# A nanobody against a bacterial FHA domain: substitutions at the interface

A tyrosine on a β-strand marks this site on the target, a bacterial FHA domain-containing protein. Around it lie a threonine, an alanine and a methionine, along with a charged rim of arginines, lysines and an aspartate.

Target sequence: MAICQCAVCSRYYDDTRFAVCPYCNAQGNAMADEMKTEAYGDAVRSEEKTIGLYFQEQDFDPVTGWLVCVSGTVRGRSFELHMNRNFIGRDRMMDIAITDDPRLCRQKHLSVTYDRRSDHFYIKNENGSVFVNNSPVQKAMELKENDTIRFGSGCYVFVPYCKQERGWQADENR

Starting nanobody: QVQLQESGGGLVQPGGSLRLSCAASGTDKYLIELGWYRQAPGKERELVASILGEEFTDYAESVEGRFTISRDNVKNTLYLQMNSLKPEDTAMYYCRDENSDSWGQGTQVTVSS

Co-folded model of the target and the binder:
């Protein structure tokens, strides 16, 4: 059972039983604006728009940190966090797709965002429940090194690569 | 305690533009997530736009492409640029600090010919 909040009507439902929100049928109308493109331009195609070769795709997308699963279905696996917003869910189209966790929402269970301007990581519960250090996440909060995060069926430890003394912006002087 | 004060509302013709401002005071903490909400008469208050950190924005479908949320951390001010205004955008607009659950008093936007 994966209890998830509909992004449109805000009602809760079991997304292992229903392919779309049973109250409004709008869940999974995948919103392009939830991709990792709010800080970058979109790389999009119209069918006769052959200008896709002129869109700058971000070639430099370094790892900024990791979530290391320490218990649950995917214990022992690690997941890379890249710059900007990282959406996590069991759908293969998520930035971090954990397809074998039956308690994870298909789309956008949570997000972890590295904001290079503030040099901080933020965690936000999107459609699913998230706990940090045993406290429920109800609003966006700063994620700190070694925080313990529970979502879906798993428990994860946050490990930053980017931190005050190390980071891609701090390395520009080389 | 976070204190929020909106300004910039007014009467505008359809197709016009307005820029709302929300000045934040009463704290020296970085405000992680800020949002603009609106409430039309007889309707529930709804999220219009939000910003997480410096540049991670979300918009209601009804305003996407027309409205732009931004922030200025030197002035500690949140903005909403509203272009191509429509009569259905008529509402009281509020800013909110999501983490402290603090609201401003609101600024009225009226779009009518």
């Amino acid at each position: 059972m994966a209890i998830c909040q509909c992004a449109v009507c805000s009602r809760y439902y079991d997304d292992t039983r229903f392919a779309v929100c049973p109250y409004c049928n709008a869940q999974g109308n995948a919103m392009a604006d939830e991709m990792k493109t709010e800080a970058y331009g979109d790389a999009v195609r119209s069918e006769e728009k052959t200008i896709g070769l002129y869109f700058q795709e971000q070639d430099f997308d370094p790892v900024t940190g990791w979530l290391v699963c320490v218990s649950g279905t995917v214990r022992g696996r690690s997941f890379e966090l890249h710059m900007n917003r990282n959406f996590i869910g069991r759908d293969r189209m998520m930035d971090i797709a954990i397809t074998d966790d039956p308690r994870l929402c298909r789309q956008k269970h949570l997000s972890v965002t590295y904001d290079r301007r503030s040099d901080h990581f933020y965690i936000k519960n999107e459609n699913g429940s998230v706990f940090v250090n045993n406290s429920p996440v109800q609003k966006a909060m700063e994620l700190k090194e070694n925080d313990t995060i529970r979502f879906g069926s798993g428990c994860y430890v946050f490990v930053p690569y980017c931190k005050q003394e190390r980071g891609w912006q701090a390395d520009e002087n080389r | 305690q976070v204190q929020l004060q909106e300004s910039g509302g007014g009467l505008v013709q359809p197709g016009g533009s307005l820029r709302l401002s929300c000045a934040a005071s009463g704290t020296d903490k970085y405000l992680i997530e800020l949002g603009w909400y609106r409430q039309a008469p007889g309707k529930e208050r709804e999220l219009v736009a939000s910003i997480l950190g410096e540049e991670f924005t979300d918009y209601a479908e009804s305003v996407e492409g027309r409205f732009t949320i931004s922030r200025d951390n030197v002035k500690n001010t949140l903005y909403l640029q509203m272009n191509s205004l429509k009569p259905e955008d008529t509402a009281m607009y509020y800013c909110r600090d999501e983490n402290s659950d603090s609201w401003g008093q609101g600024t009225q936007v009226t779009v009518s010919s």

Every structure and binding outcome here is computed, and none of these binders has been made or tested. Residues are numbered sequentially along each chain, without an antibody numbering scheme.

In the starting model, Ile32 of the binder's CDR1 and Leu52 of its CDR2 rest against that tyrosine, Tyr122. Binder Glu33 and Asp58 form salt bridges with target Lys124 and Arg85, respectively. CDR2 runs past target Asp115, while CDR3 meets the target loop at Lys139 and Ala140. Each variant is built from and compared with the working design, the best one so far.

## Ile32Gly and Asn99Pro

The predicted effect of Ile32Gly with Asn99Pro on binding is strongly unfavorable. The variant cannot be placed reliably on the target. Glycine removes the side chain that covers target Tyr122, Ala140 and Met141, and proline lacks the hydrogen-bond donors of the asparagine that engages target Lys139 and Ala140. Either loss could be responsible.

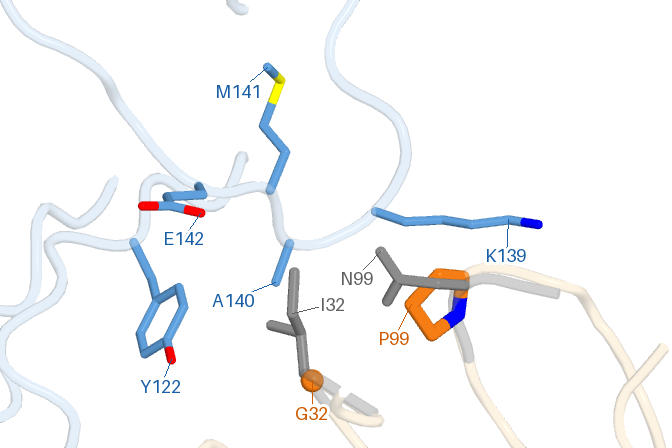
Ile32Gly and Asn99Pro laid onto the earlier pose near target Tyr122 and Lys139 to Glu142, with old side chains gray, new ones orange and target residues blue. In every panel, a dashed line is a polar contact in that particular model; a bond that most other predictions lack is treated as absent in the text.

## Asp58Glu

Carrying Asp58Glu, the binder is predicted to hold the target about as well as the working design does. The longer acid keeps the CDR2 salt bridge to target Arg85. The binder settles a little differently, bringing its Leu52 against target Thr113, but with no net benefit, so Asp58 stays.

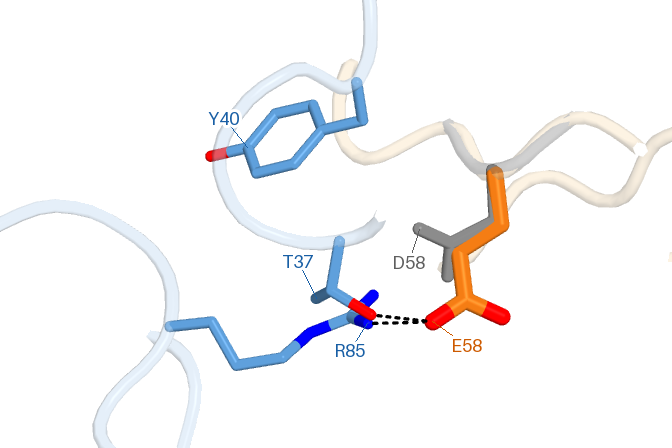
Asp58Glu with target Arg85, Thr37 and Tyr40, the old binder laid onto the new pose.

## Ile32Val and Asp58Trp

As far as predicted binding goes, Ile32Val with Asp58Trp is highly detrimental. No dependable binding geometry emerges. Valine may be too short to cover the nonpolar patch around target Tyr122, or tryptophan too bulky beside target Arg85, and the pair does not separate these possibilities.

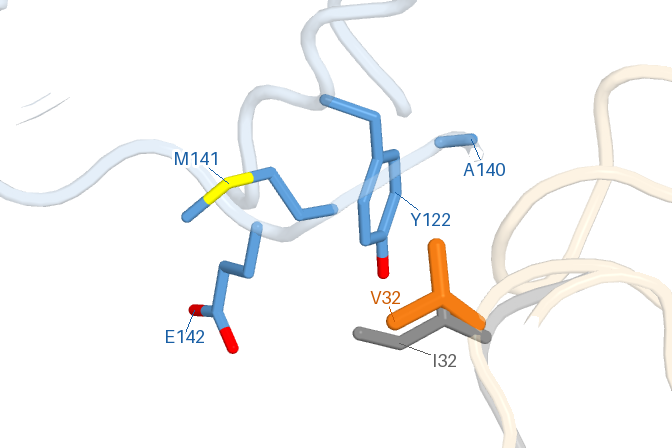
Ile32Val beside target Tyr122, Ala140, Met141 and Glu142.

## Glu55Asp and Asp58Glu

Glu55Asp with Asp58Glu likely makes a much better binder than the working design, by prediction. In CDR2, Glu55 sits close to the negative charge of target Asp115. Asp55 instead lies against target Arg117 and forms a salt bridge with it, while its backbone hydrogen-bonds to Asp115.

Binder Glu58 still pairs with target Arg85, Leu52 gains contact with target Thr113, and Phe56 leaves Asp115. Since Asp58Glu alone is neutral, the gain points to Asp55, at least alongside Glu58. Both substitutions enter the working design.

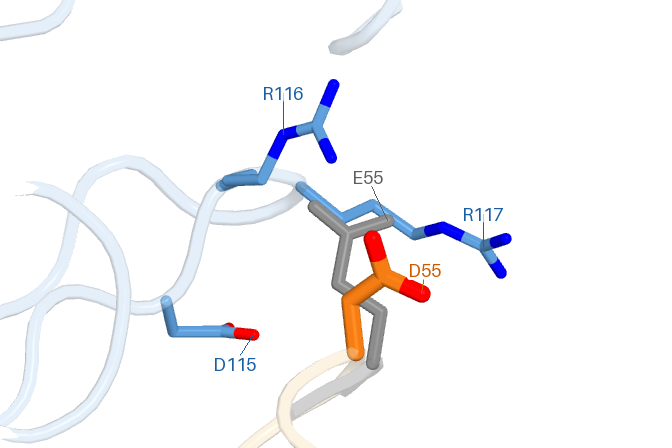
Glu55Asp with target Asp115, Arg116 and Arg117, the old binder laid onto the new pose.

## Leu52Ile and Asp55Glu

The computed effect of Leu52Ile with Asp55Glu on binding is very unfavorable. Isoleucine, which branches closer to the backbone, keeps target Tyr122 but loses Thr113. Glu55 makes salt bridges to target Arg116 and Arg117, yet again brings its charge near Asp115. The added ion pairing evidently does not compensate, though the cost cannot be assigned to one substitution.

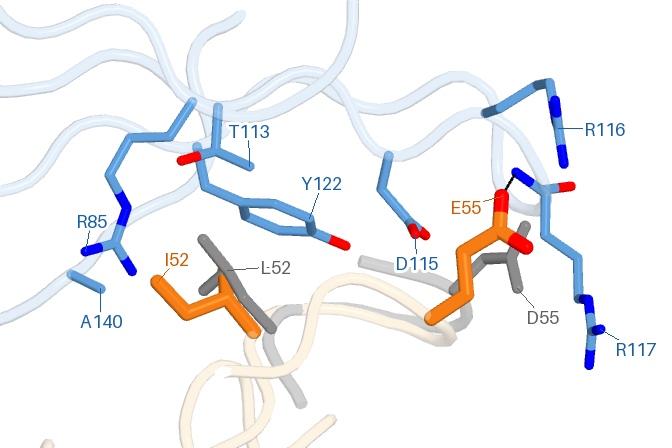
Leu52Ile and Asp55Glu with target Thr113, Asp115, Arg116, Arg117 and Tyr122.

## Glu33Asp and Glu54Tyr

With Glu33Asp and Glu54Tyr, the modelled interaction is far weaker than that of the working design. Asp33 keeps the salt bridge to target Lys124, but its side chain now leans on Ala140 instead. Tyr54 preserves the glutamate's backbone bond to target Asp115 and its contact with Arg117. The neighboring binder Asp55 loses its backbone bond to Asp115, which suggests a disturbed loop, but these modest changes do not fully explain the drop.

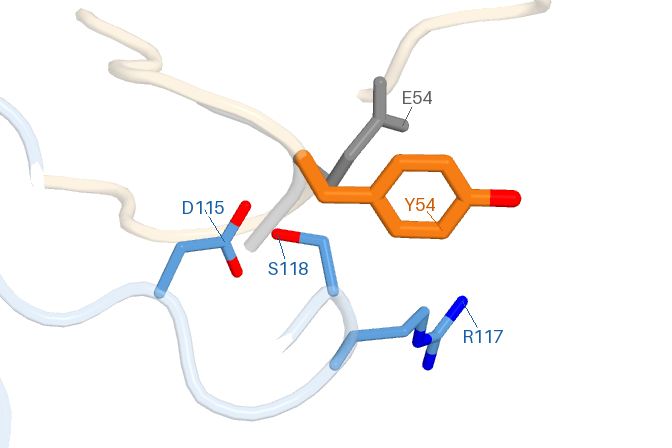
Glu54Tyr beside target Asp115, Arg117 and Ser118.

## Asp55Glu and Glu58Val

For predicted binding, Asp55Glu with Glu58Val is detrimental. Glu55 trades the salt bridge with target Arg117 for one with Arg116 and again approaches Asp115. Val58 cannot pair with target Arg85 and only grazes it. Binder Asp101 gains a salt bridge to target Lys139, but the working design stands. The result is consistent with the shorter acid suiting position 55, although valine may share the blame.

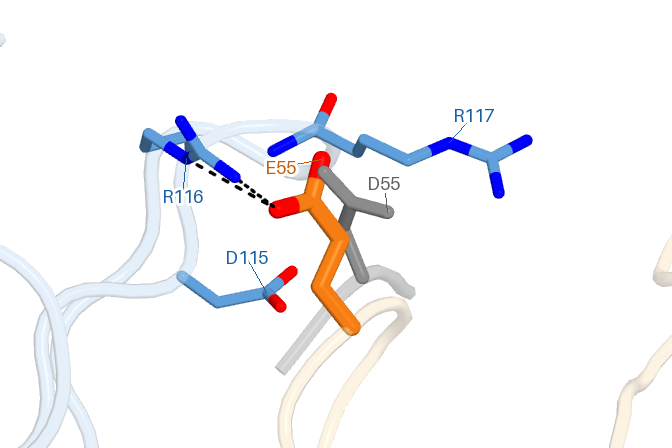
Asp55Glu beside target Asp115, Arg116 and Arg117.

## Phe56Thr

Phe56Thr is expected to give a better binder than the working design. The CDR2 phenylalanine lies across target Asn84, Arg85 and Thr113. Threonine gives up Asn84, keeps the other contacts, and hydrogen-bonds to target Asp115 through both its backbone and its side chain. A small hydroxyl donor probably suits that carboxylate better than an aromatic ring does. Thr56 is carried forward.

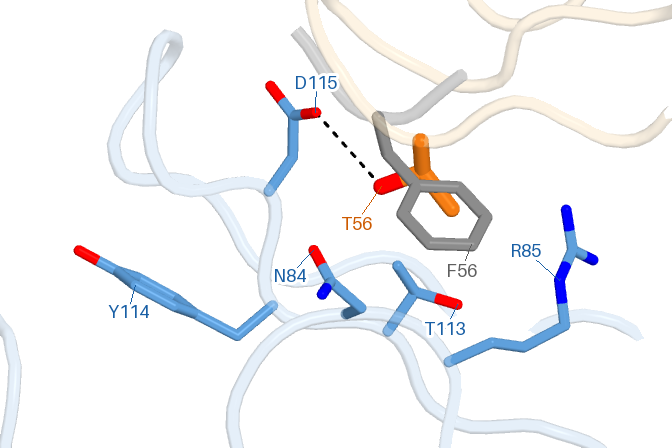
Phe56Thr among target Asn84, Arg85, Thr113, Tyr114 and Asp115.

## Thr56Asp

The modelled effect of Thr56Asp on binding is unfavorable. Aspartate gains a salt bridge to target Arg85 and a hydrogen bond to its backbone, but gives up threonine's bonds to Asp115. Binder Glu54 and Asp55 now sit near Asp115's negative charge, Asp55 loses its backbone bond there, and Leu52 comes off target Tyr122. Bonding to Asp115 appears to be worth more than the new ion pair.

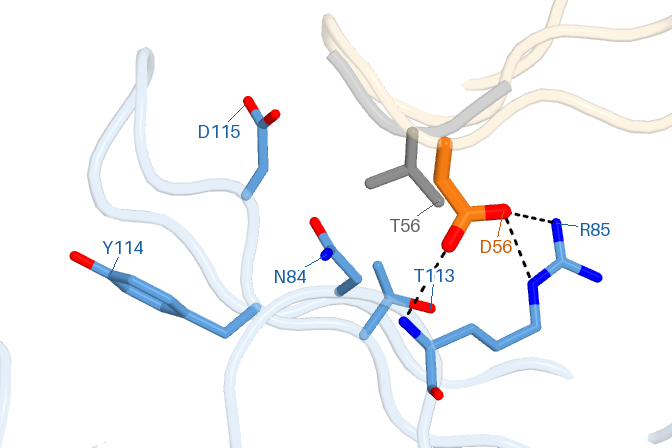
Thr56Asp with target Asn84, Arg85, Thr113 and Asp115.

## Leu52Phe and Glu58Asp

Carrying Leu52Phe and Glu58Asp, the binder forms a weaker predicted interaction than the working design. Phenylalanine keeps target Thr113 and Tyr122 and extends to Lys124 and Ala140, while Asp58 retains the bridge to target Arg85. Binder Asp55, however, now lies close to the charge of target Asp115. The acids at 58 were interchangeable earlier, so the larger ring nudging CDR2 is a plausible but unproven cause.

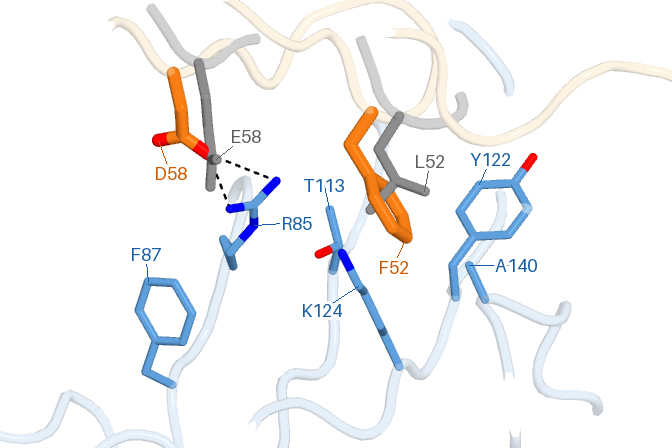
Leu52Phe and Glu58Asp with target Arg85, Thr113, Tyr122, Lys124 and Ala140.

## Tyr30Phe and Glu58Lys

In terms of computed binding, Tyr30Phe with Glu58Lys is beneficial. Position 30 in CDR1 only brushes target Tyr122, with or without its hydroxyl. Lys58 abandons the salt bridge to target Arg85 and puts a positive charge near target Lys124, neither of which would normally help.

Binder Thr57 does gain a backbone hydrogen bond to Arg85, which may contribute, but the contacts leave the gain largely unexplained. Neither substitution can be credited alone, and both join the working design.

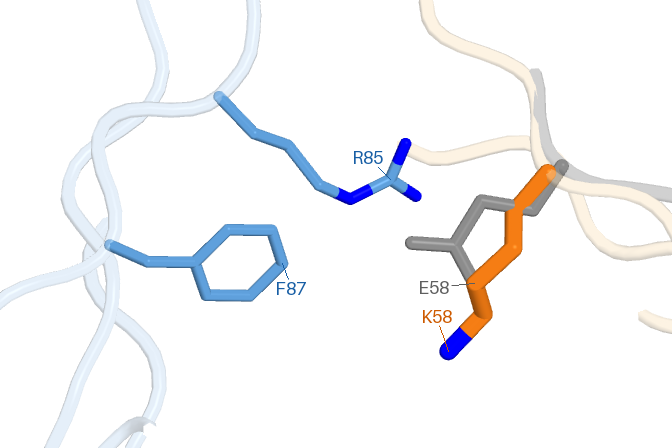
Glu58Lys near target Arg85 and Phe87.

## Leu52Tyr and Asn99Tyr

Leu52Tyr with Asn99Tyr is predicted to yield a much poorer binder than the working design. The modelled complex is too uncertain for its contacts to be read. A tyrosine at 52 may crowd target Thr113 and Tyr122, while one at 99 replaces the amide that bonds to the backbone of target Ala140.

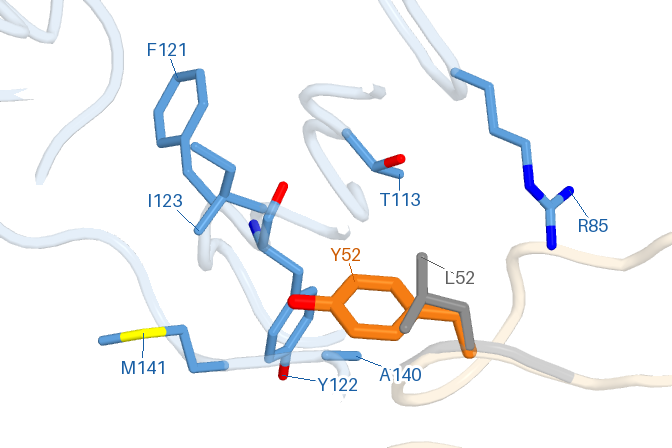
Leu52Tyr laid onto the earlier pose near target Arg85, Thr113, Tyr122 and Ala140.

## Phe30Asp and Asn99Trp

The expected effect of Phe30Asp with Asn99Trp on binding is sharply unfavorable. The variant finds no trustworthy position on the target. Tryptophan may be too large where asparagine fits against target Lys139 and Ala140. Although binder Phe30 hardly meets the target, replacing its ring with a charge could also unsettle CDR1.

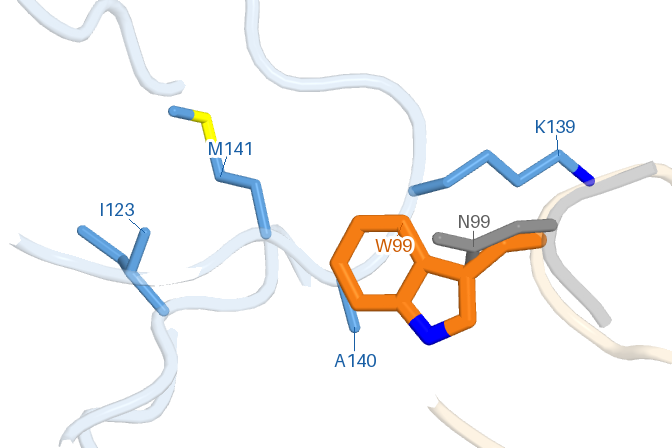
Asn99Trp laid onto the earlier pose near target Ile123, Lys139, Ala140 and Met141.

## Leu52Gly and Gly53Ser

With Leu52Gly and Gly53Ser, the computed interaction is much weaker than that of the working design. How this variant would dock is unresolved. Glycine at 52 removes the side chain spanning target Thr113 and Tyr122. Binder Gly53 just skims target Asp115 and Tyr122, and serine there may restrict the CDR2 turn.

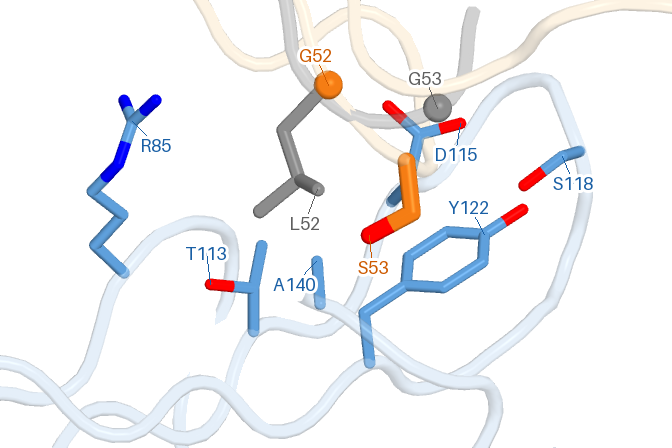
Leu52Gly and Gly53Ser laid onto the earlier pose near target Thr113, Asp115, Ser118 and Tyr122.

## Leu52Val

As far as modelled binding goes, Leu52Val is severely detrimental. Like isoleucine, valine reaches target Tyr122 but not Thr113. The effect spreads along CDR2, as Thr56 loses its hydrogen bonds to target Asp115 and Glu54 loses contact with target Ser118. This single substitution suggests that leucine also positions the loop for its polar contacts.

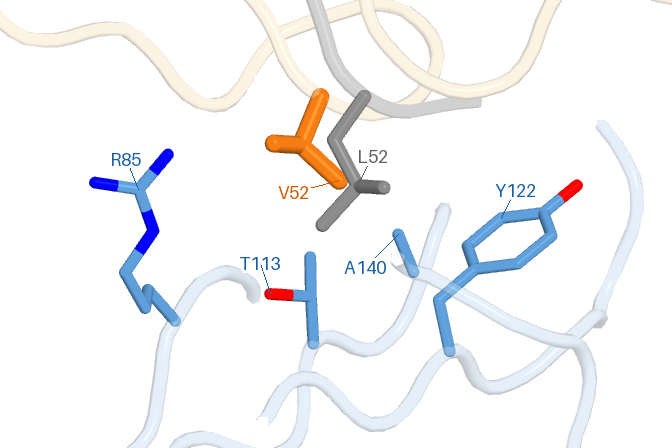
Leu52Val with target Arg85, Thr113, Tyr122 and Ala140.

## Asp28Thr and Thr56Phe

Asp28Thr with Thr56Phe likely makes a far poorer binder than the working design, according to the prediction. Neither residue at 28 in CDR1 holds a lasting target contact. Phe56 regains target Asn84 but forfeits the bonds to Asp115. The binder moves, and the backbone bonds from its Thr57 to target Arg85 and its Glu98 to target Lys139 disappear. This agrees with the earlier preference for Thr56, though an indirect effect of Thr28 remains possible.

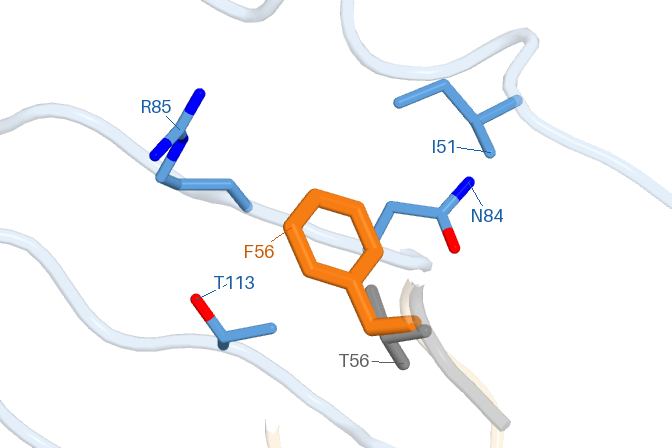
Thr56Phe with target Asn84, Arg85 and Thr113, the old binder laid onto the new pose.

## Leu52Trp

The predicted effect of Leu52Trp on binding is strongly unfavorable. This substitution alone leaves the binder without a credible placement. The indole is probably too large for the space leucine fills against target Thr113 and Tyr122. Together with valine, it suggests a narrow range of acceptable shapes.

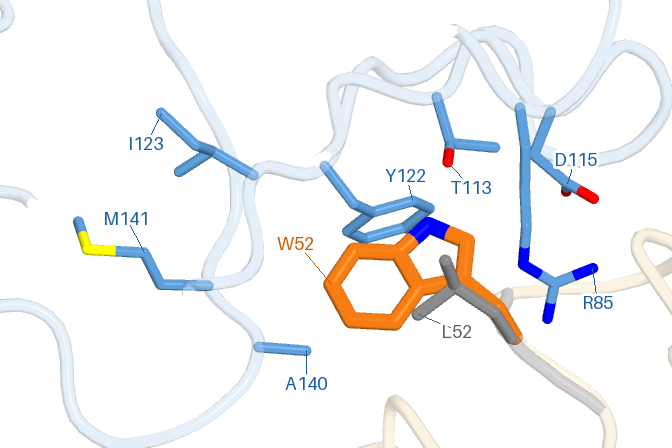
Leu52Trp laid onto the earlier pose near target Thr113, Asp115, Tyr122 and Ala140.

## Glu54Asp

Carrying Glu54Asp, the binder is expected to interact far more weakly than the working design. Glu54 lies along target Arg117 and Ser118 while its backbone bonds to Asp115, and with aspartate no reliable complex is obtained. The charge is unchanged, so the shorter reach or different backbone preferences may be the cause. Shortening the acid thus has opposite predicted effects at 54 and 55.

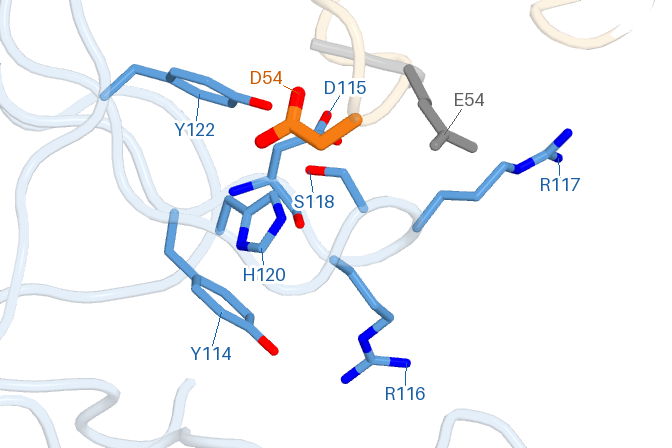
Glu54Asp laid onto the earlier pose near target Asp115, Arg117, Ser118 and Tyr122.

## The resulting design

The best design overall differs from the start by Tyr30Phe, Glu55Asp, Phe56Thr and Asp58Lys. It is predicted to bind far better than the starting nanobody, and its interface is modelled with confidence.

Final sequence: QVQLQESGGGLVQPGGSLRLSCAASGTDKFLIELGWYRQAPGKERELVASILGEDTTKYAESVEGRFTISRDNVKNTLYLQMNSLKPEDTAMYYCRDENSDSWGQGTQVTVSS

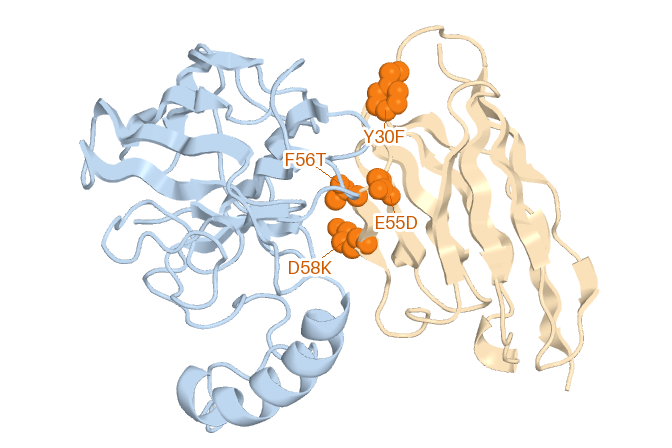
The whole final complex, with the target pale blue, the binder pale orange and the side chains that differ from the start as orange spheres.

## What the target wants from a binder

The predictions favor medium-sized aliphatic side chains around target Tyr122. Binder Leu52 spans Tyr122 and Thr113, and every replacement fares worse, with valine and tryptophan each doing so alone. Binder Ile32 covers Tyr122, Ala140 and Met141, although it is only varied alongside other positions.

At target Asp115, they favor hydrogen-bond donors from CDR2, supplied by the backbone of residues 54 to 56 and the hydroxyl of Thr56. Side-chain length matters beside target Arg117, with glutamate preferred at 54 and aspartate at 55. Asp55 still contacts Arg117 in the final model, though their earlier salt bridge is no longer seen.

At the rim, binder Glu33 pairs with target Lys124 and Asp101 with target Lys139. Binder Glu98 bonds to Lys139 through its backbone, and the small amide of Asn99 bonds to the backbone of target Ala140. Position 58 need not be acidic, since target Arg85 can bond to the backbone of binder Thr57. Binder Lys58 and Arg96 remain near the positive charges of target Lys124 and Lys139, respectively, at an unknown cost.

The predictions argue against resizing Leu52, shortening Glu54, or placing phenylalanine or aspartate at 56. On the weaker evidence of paired substitutions, they also discourage shrinking Ile32 or putting proline or a large aromatic at 99. Above all, they disfavor gaining a salt bridge at the expense of the hydrogen bonds to target Asp115.